# Fitting a small binder to a bacterio-opsin activator

The surface in question combines beta strands, loops and a short stretch of helix. It belongs to a bacterio-opsin activator from Haloferacales, possibly a single domain of that protein.

Target: MKYARLRVHHDPERRHPMHSFEMHHDDIERATLLHWNTVLDGTNAMVFRIRGDPEPFRAKLDARAATVAYALTDPVDGVFYCCVRDRATDADRRYIDAFARGTLVVVPPVAFEPDGTTRVTLVGTPADIDAAVEALPAGMRATVESVGPYRRRAGPSGPRLTDRQREAVAAAVDCGYYDSPREGTVADVAAALDVAPGTAAEHLRKAEATLMRRAVGGATDA

Starting binder, 65 residues: MLTMTAMFLGYLHYRKNGSEEKLKKFLKKNLKVSDEQAEIIVDIIVEYPDDFEKEFPAFFKEFSN

Modelled complex:
């Protein structure tokens, strides 16, 4: 699994009109898309987070014939939210479908950049990411800005101990190897596993390294 | 996008119920996501709840009727 950041380039006719609004107004610093779905009645439902002045944005929505309904929040620290329904196109459905393949997960937000590009974060296999890029509708293209390994979180579903490492830790706990004062030895663990003491020590060292990395990763990510 | 919808609804479900196992069941039963997608979505929702709260739920109340 990979964590990928894409930059999507839109021909002007494929760009969302509210994105074009951001590009041409100095009073909108940033817009991000938190939620987008195309509903069976042929509308989009979208939620935007916007840093800037809500009044120019409201005026654009009021002037736009495709807007079905919207609501804006009052700004808090220069940020407001917009929930909007507007008419969807077949191109909107094709764009959504490009990312609805394989194991892909689109991680919000989608960032609308002042240069007319959007940034999208994905989790998935390299093959599924490449296929999504190739499936974008005409007038859109994507470049990969960065990729990295997707790491499972260090919580209960984090990196797993091997079966032998788990057995070694369980035996160590049972014999008091991890007690203070220590009540068991590596030799006690080795006897429980029916292995040489050096083998038991290596299982414990590897298990401890895995668990300690998980504990520090979970503590520092917050 | 469907996975954005699953993230949004999955977060609200997890906030209400607080159970990772119930969240996995909810996603697979009620949303057309694969097992692999459901695991990724659960990991993101569970691991970073405060960051997720900033982006989505503070304003859900203002759009509810």
């Amino acid at each position: 699994m990979k964590y990928a950041r894409l930059r999507v380039h839109h021909d002007p006719e494929r760009r969302h009109p509210m994105h074009s609004f951001e590009m041409h107004h100095d009073d909108i610093e940033r817009a991000t898309l938190l939620h987008w779905n195309t509903v069976l009645d042929g509308t989009n439902a979208m939620v935007f987070r916007i840093r800037g002045d809500p009044e120019p944005f409201r005026a654009k929505l009021d002037a736009r014939a495709a807007t079905v309904a919207y609501a804006l929040t009052d700004p808090v620290d220069g940020v407001f939210y917009c929930c909007v329904r507007d008419r969807a196109t077949d191109a909107d459905r094709r764009y959504i479908d490009a990312f609805a393949r394989g194991t892909l997960v689109v991680v919000p937000p989608v960032a609308f950049e002042p240069d007319g590009t959007t940034r999208v974060t994905l989790v998935g296999t390299p093959a599924d990411i490449d296929a999504a890029v190739e499936a974008l509708p005409a007038g859109m293209r994507a470049t990969v800005e960065s990729v990295g390994p997707y790491r499972r979180r260090a919580g209960p579903s984090g990196p797993r101990l091997t079966d032998r490492q788990r057995e070694a830790v369980a035996a160590a706990v049972d014999c008091g190897y991890y007690d203070s004062p220590r009540e068991g030895t590596v030799a006690d663990v080795a006897a429980a596993l029916d292995v040489a003491p050096g083998t038991a020590a290596e299982h414990l060292r590897k298990a401890e390294a895995t668990l300690m990395r998980r504990a520090v990763g979970g503590a520092t990510d917050a | 996008m469907l996975t954005m919808t699953a993230m949004f609804l999955g977060y609200l479900h997890y906030r209400k119920n607080g159970s990772e196992e119930k969240l996995k069941k909810f996603l697979k039963k009620n949303l057309k996501v694969s097992d692999e997608q459901a695991e990724i979505i659960v990991d993101i929702i569970v691991e970073y709840p405060d960051d997720f709260e900033k982006e989505f739920p503070a304003f859900f109340k203002e759009f509810s009727n």

Structures and outcomes here are all computed, with each effect resting on how a predicted interface is rated. Each mutant is built on the best design so far, the template, and substitutions always refer to the binder.

## Mutant 1

Problem: If we swap Glu47 to Arg, does the predicted hold on the target change?

Solution: Not really. Neither version settles into a reliable pose, so this charge reversal in helix 3 has no contacts to interpret. The template stays.

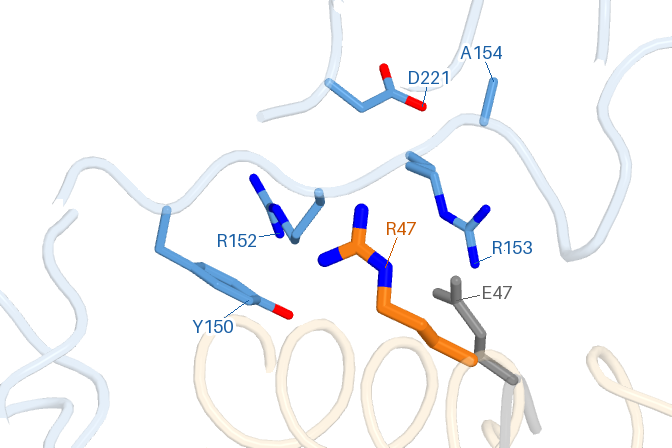
Glu47 to Arg near target Arg152 and Arg153, with the old side chain gray, the new one orange and target residues blue. In every panel, a dashed line is a polar contact in that particular model; a bond that most other predictions lack is treated as absent in the text.

## Mutant 2

Problem: True or false: Pro49 to Tyr, Ala58 to Pro and Glu62 to Asn together improve predicted binding.

Solution: True, greatly, and this becomes the template. A credible pose appears, with Tyr49 against target Arg160, while loop residues 58 and 62 make no lasting contact. Removing proline may steady helix 3, but no substitution is tested alone.

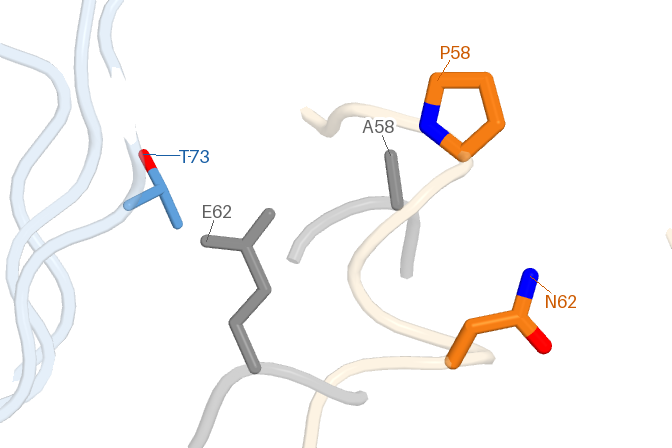
Ala58 to Pro and Glu62 to Asn, with target Thr73.

## Mutant 3

Problem: Where does Glu55 to Ala stand in predicted binding?

Solution: Level with the template, which stays. Glu55, in helix 3, only grazes the target, whereas alanine rests on target Tyr81 in a shifted pose. The glutamate seems dispensable.

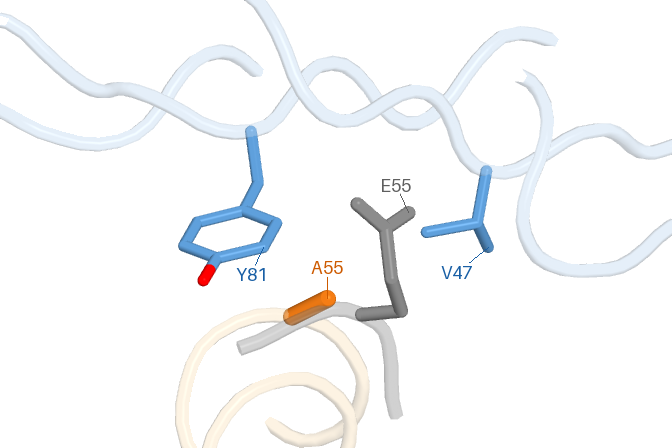
Glu55 to Ala near target Val47 and Tyr81, with the old binder laid onto the new pose.

## Mutant 4

Problem: Does Asn17 to His compromise predicted binding?

Solution: No, it matches the template, which we keep. Asn17, in helix 1, merely brushes target Thr162 and histidine finds no steady partner, suggesting little is at stake here.

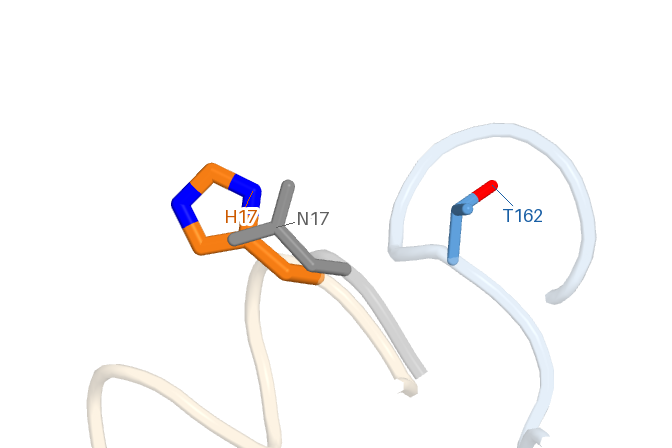
Asn17 to His, with target Thr162.

## Mutant 5

Problem: Do Leu2 to Val, Glu36 to Tyr, Tyr49 to Phe and Glu55 to Arg alter the predicted hold?

Solution: Yes, it weakens sharply. Glu36 lies against target Thr103 in the template, and Tyr49 against target Arg160, but the mutant has no dependable pose. Blame cannot be assigned among the four.

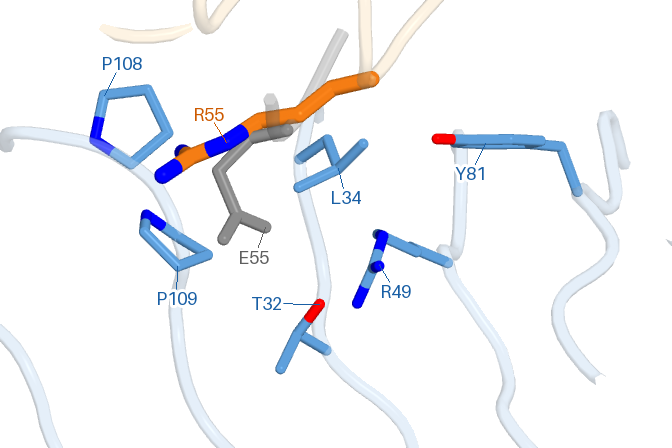
Glu55 to Arg, with target Leu34, Arg49 and Tyr81.

## Mutant 6

Problem: True or false: Gln37 to His is predicted to outperform the template.

Solution: False, it underperforms. From helix 3, glutamine touches target Thr103 and Val105 and hydrogen-bonds to the Leu104 backbone. Histidine bonds to target Gly102 instead and loses Val105 as the pose shifts. Glutamine's flexible reach probably suits this loop better.

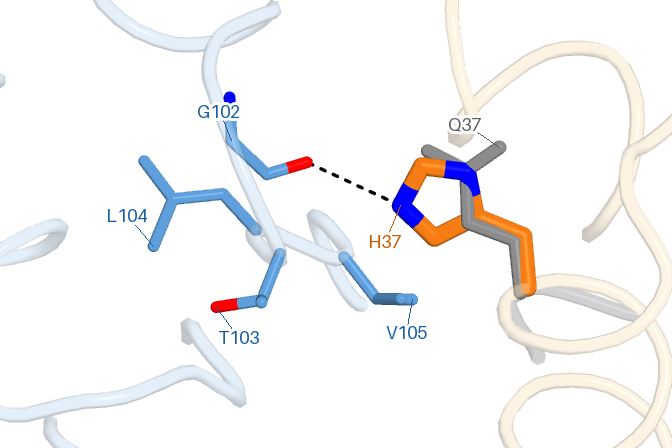
Gln37 to His beside target Gly102 to Val105, with the old binder laid onto the new pose.

## Mutant 7

Problem: Where does Tyr14 to Trp fall in predicted binding?

Solution: Behind the template. Tyrosine in helix 1 leans on target Arg160, a contact that tryptophan fails to keep, perhaps because its larger ring fits poorly.

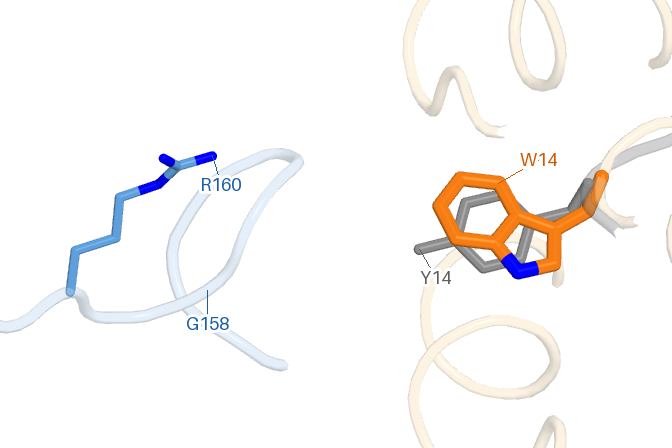
Tyr14 to Trp, with target Gly158 and Arg160.

## Mutant 8

Problem: Do Gly18 to Asp, Asp43 to Glu, Phe52 to Trp and Glu55 to Leu compromise predicted binding?

Solution: Yes, severely, leaving no reliable pose. In the template, Gly18 makes a backbone hydrogen bond with target Arg160, Asp43 forms salt bridges with target Arg152 and Arg153, and Phe52 meets target Pro108. Disturbing any of these could matter.

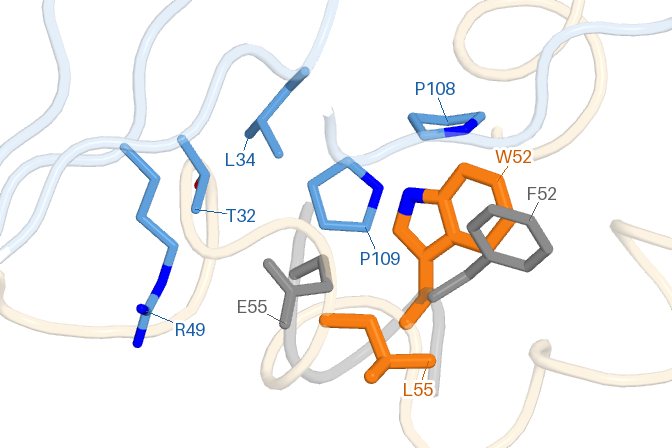
Glu55 to Leu and Phe52 to Trp near target Leu34 and Pro108, with the mutant laid onto the earlier pose.

## Mutant 9

Problem: If we swap Thr3 to Trp, does the predicted hold change?

Solution: Yes, it falls steeply, and the pose becomes uncertain. Thr3, in helix 1, nestles against target Val105 and hydrogen-bonds to the Val106 backbone. Tryptophan lacks the hydroxyl and is probably too bulky.

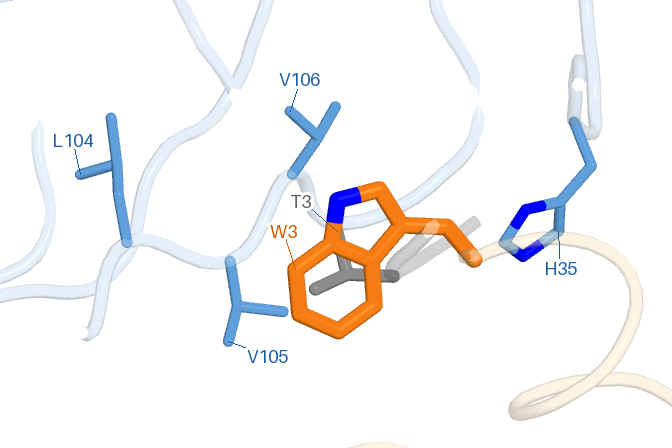
Thr3 to Trp, with target His35, Val105 and Val106.

## Mutant 10

Problem: True or false: Tyr48 to Asn is predicted to beat the template.

Solution: True, and it is carried forward. Neither side chain at this helix 3 position steadily touches the target. Binder Phe8 gains target Leu34 while other contacts vanish, so the cause is unclear.

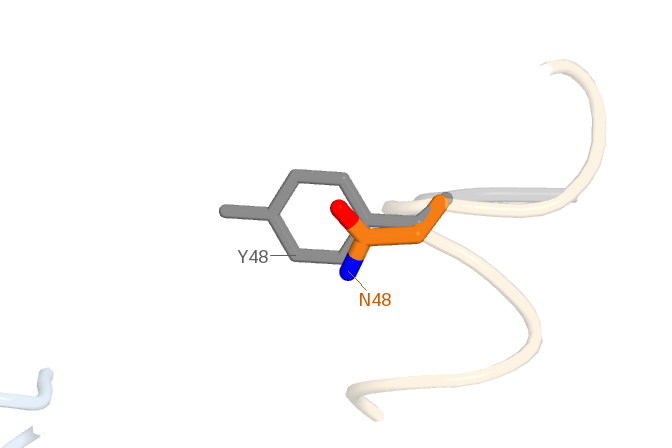
Tyr48 to Asn, with no target residue close enough to draw.

## Mutant 11

Problem: Where does Met7 to Phe stand in predicted binding?

Solution: Ahead, making it the new template. From helix 1, methionine reaches only target Pro108, while phenylalanine also covers Val105 and Val107. A broad nonpolar ring seems to suit this hydrophobic loop.

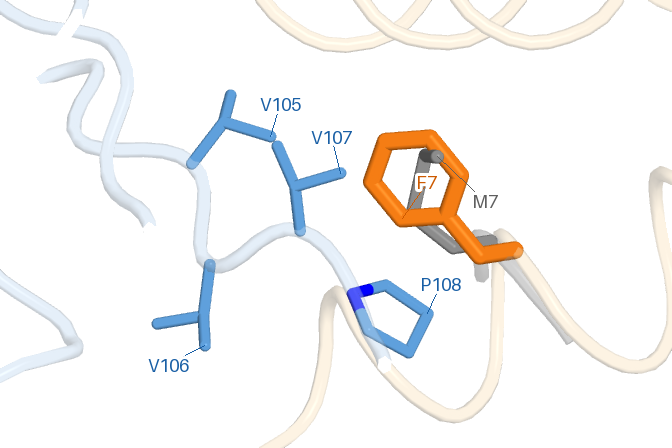
Met7 to Phe, with target Val105, Val107 and Pro108.

## Mutant 12

Problem: Do Met1 to Glu, Glu36 to His and Ile41 to Trp compromise predicted binding?

Solution: Yes, badly, and no convincing pose remains. In the template, Glu36 contacts target Met1 and Thr103, while binder Met1 and Ile41 skim target Ile96 and Val105. Added charge or bulk beside these nonpolar residues may be responsible.

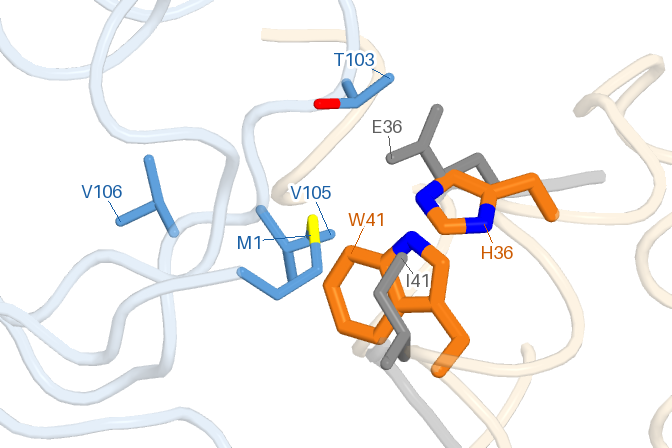
Glu36 to His and Ile41 to Trp, with target Met1, Thr103 and Val105.

## Mutant 13

Problem: Do Glu20 to Tyr, Glu55 to Val and Phe63 to Tyr change the predicted hold?

Solution: Yes, it loosens. The pose shifts, and Val55 gains target Leu34. However, position 20 in helix 2 trades a salt bridge with target Arg153 for packing on Pro156, and position 63 loses target Cys83. Either loss might outweigh the gain.

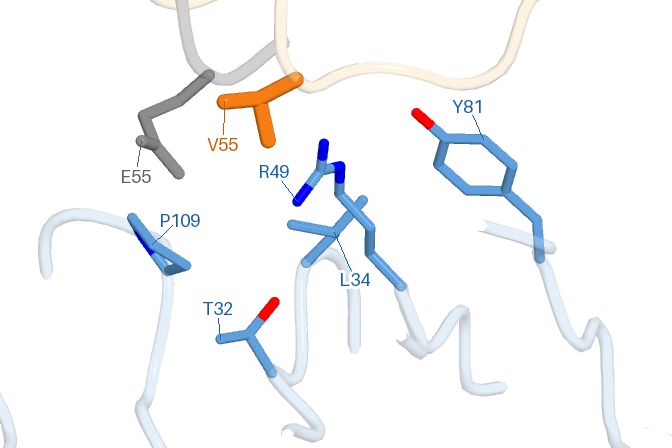
Glu55 to Val, with target Leu34 and Tyr81.

## Mutant 14

Problem: True or false: Ile40 to Tyr, Glu47 to Thr, Tyr49 to Gln and Glu55 to Trp improve predicted binding.

Solution: False, the mutant falls far short. Among these helix 3 changes, Tyr40 exchanges target Val105 for target Met1, Thr47 nearly loses target Arg153, and Trp55 adds target Pro109. Position 49 has no steady contact either way. Poorer packing at 40 or 47 is a plausible cause.

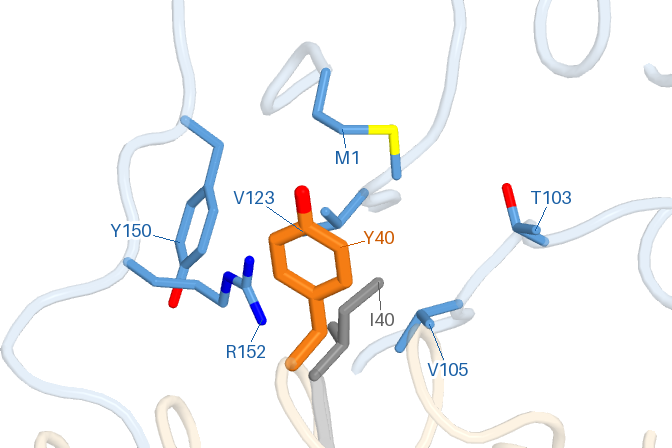
Ile40 to Tyr, with target Val105, Val123 and Tyr150.

## Mutant 15

Problem: Where do Leu2 to Ile, Thr5 to Val and Ile41 to Leu leave predicted binding?

Solution: Far behind, without a trustworthy pose. Valine resembles threonine in shape but cannot make Thr5's hydrogen bond to target His35. That may matter, though the other two substitutions could contribute.

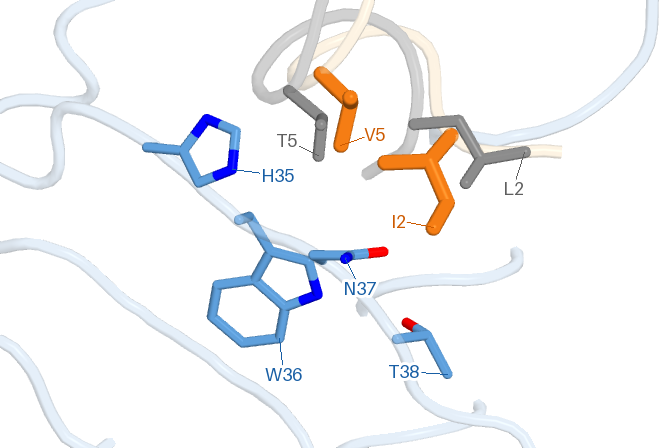
Thr5 to Val and Leu2 to Ile, with target His35 and Trp36.

## Mutant 16

Problem: Do Met4 to Leu, Val46 to Ala, Glu55 to Leu and Phe56 to Tyr compromise predicted binding?

Solution: No, they improve it, and all four join the template. Leu55 keeps the backbone hydrogen bond to target Tyr81 and adds packing on Leu34 and Pro109. Leu4 retains target Leu33, Val106, Pro108 and Val110 but loses Leu34 and His35. Ala46 recedes from target Arg153, and Tyr56 keeps target Leu34 but loses Pro108. Leu55's nonpolar contacts may help, yet it also appears in mutant 8, so context seems to matter.

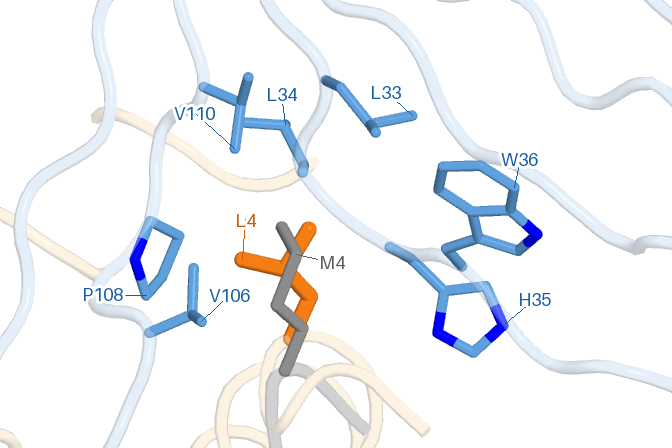
Met4 to Leu, with target Leu33, Val106, Pro108 and Val110.

## Mutant 17

Problem: Do Leu4 to Ile, Phe7 to Met, Phe8 to Tyr and Ala46 to Val change the predicted hold?

Solution: Yes, it drops sharply. The binder docks differently: positions 4 and 7 abandon the target loop around Pro108 for His35 and nearby residues, and Tyr8 loses phenylalanine's contacts with target His35 and Val47. Helix 1's nonpolar face apparently needs closely matched shapes.

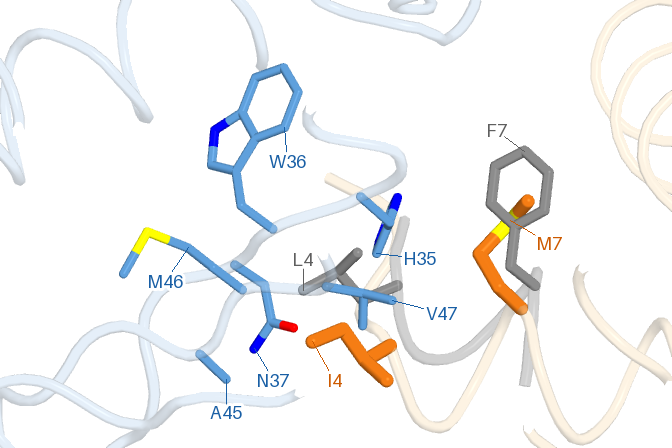
Leu4 to Ile and Phe7 to Met near target His35 and Val47, with the old binder laid onto the new pose.

## Mutant 18

Problem: True or false: Met1 to Ile, Phe7 to Tyr and Pro57 to Lys improve predicted binding.

Solution: False, it is much worse. Tyr7 gains a hydrogen bond to the target's Val106 backbone but loses Val107, and Lys57 gives up proline's contact with target Tyr81. Position 1 remains marginal. The new bond evidently does not offset the combined costs.

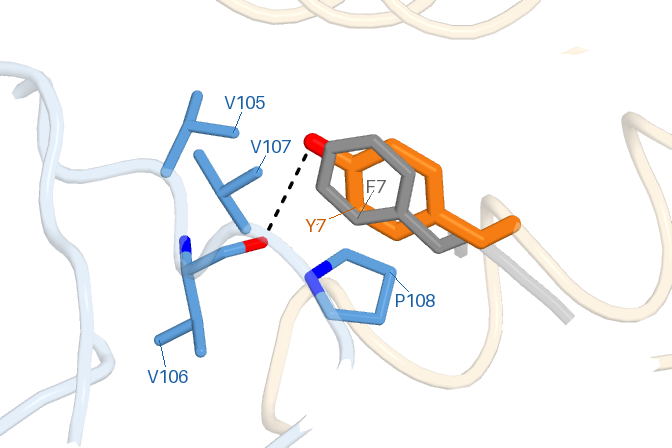
Phe7 to Tyr, with target Val105 to Pro108.

## What the target favors

The best design is mutant 16, predicted to bind far better than the start. It inherits the substitutions of mutants 2, 10 and 11.

Final binder: MLTLTAFFLGYLHYRKNGSEEKLKKFLKKNLKVSDEQAEIIVDIIAENYDDFEKLYPPFFKNFSN

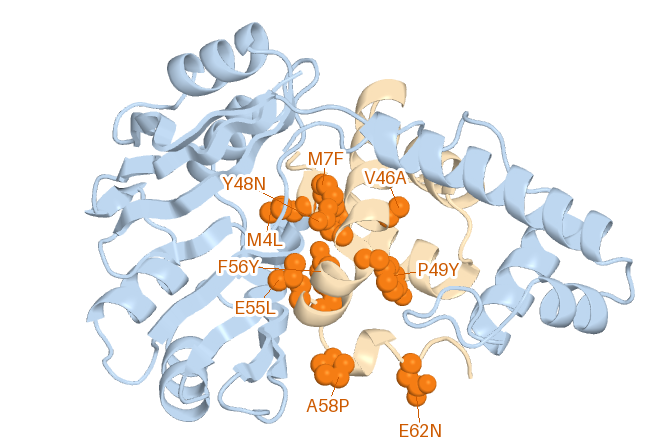
The final complex, with the target pale blue, the binder pale orange and side chains that differ from the start as orange spheres.

The predictions favor nonpolar cover for the target's Val105 to Val110 stretch, supplied by binder Leu4, Phe7, Ile40, Ile44, Phe52 and Leu55. Binder Leu2, Thr5, Phe8, Tyr56 and Pro57 extend the interface across target Trp36, His35, Val47, Leu34 and Tyr81.

They also favor small Thr3 and flexible Gln37, which hydrogen-bond to the target loop's backbone. Acidic binder residues Glu20, Glu39 and Asp43 form modelled salt bridges with target Arg152 or Arg153, though none is tested alone.

The clearest things to avoid are tryptophan at binder positions 3 and 14 and histidine at 37. Less certainly, because the evidence comes from combined substitutions, the predictions discourage tyrosine at 7, 8 or 40 and loss of the Thr5 hydroxyl.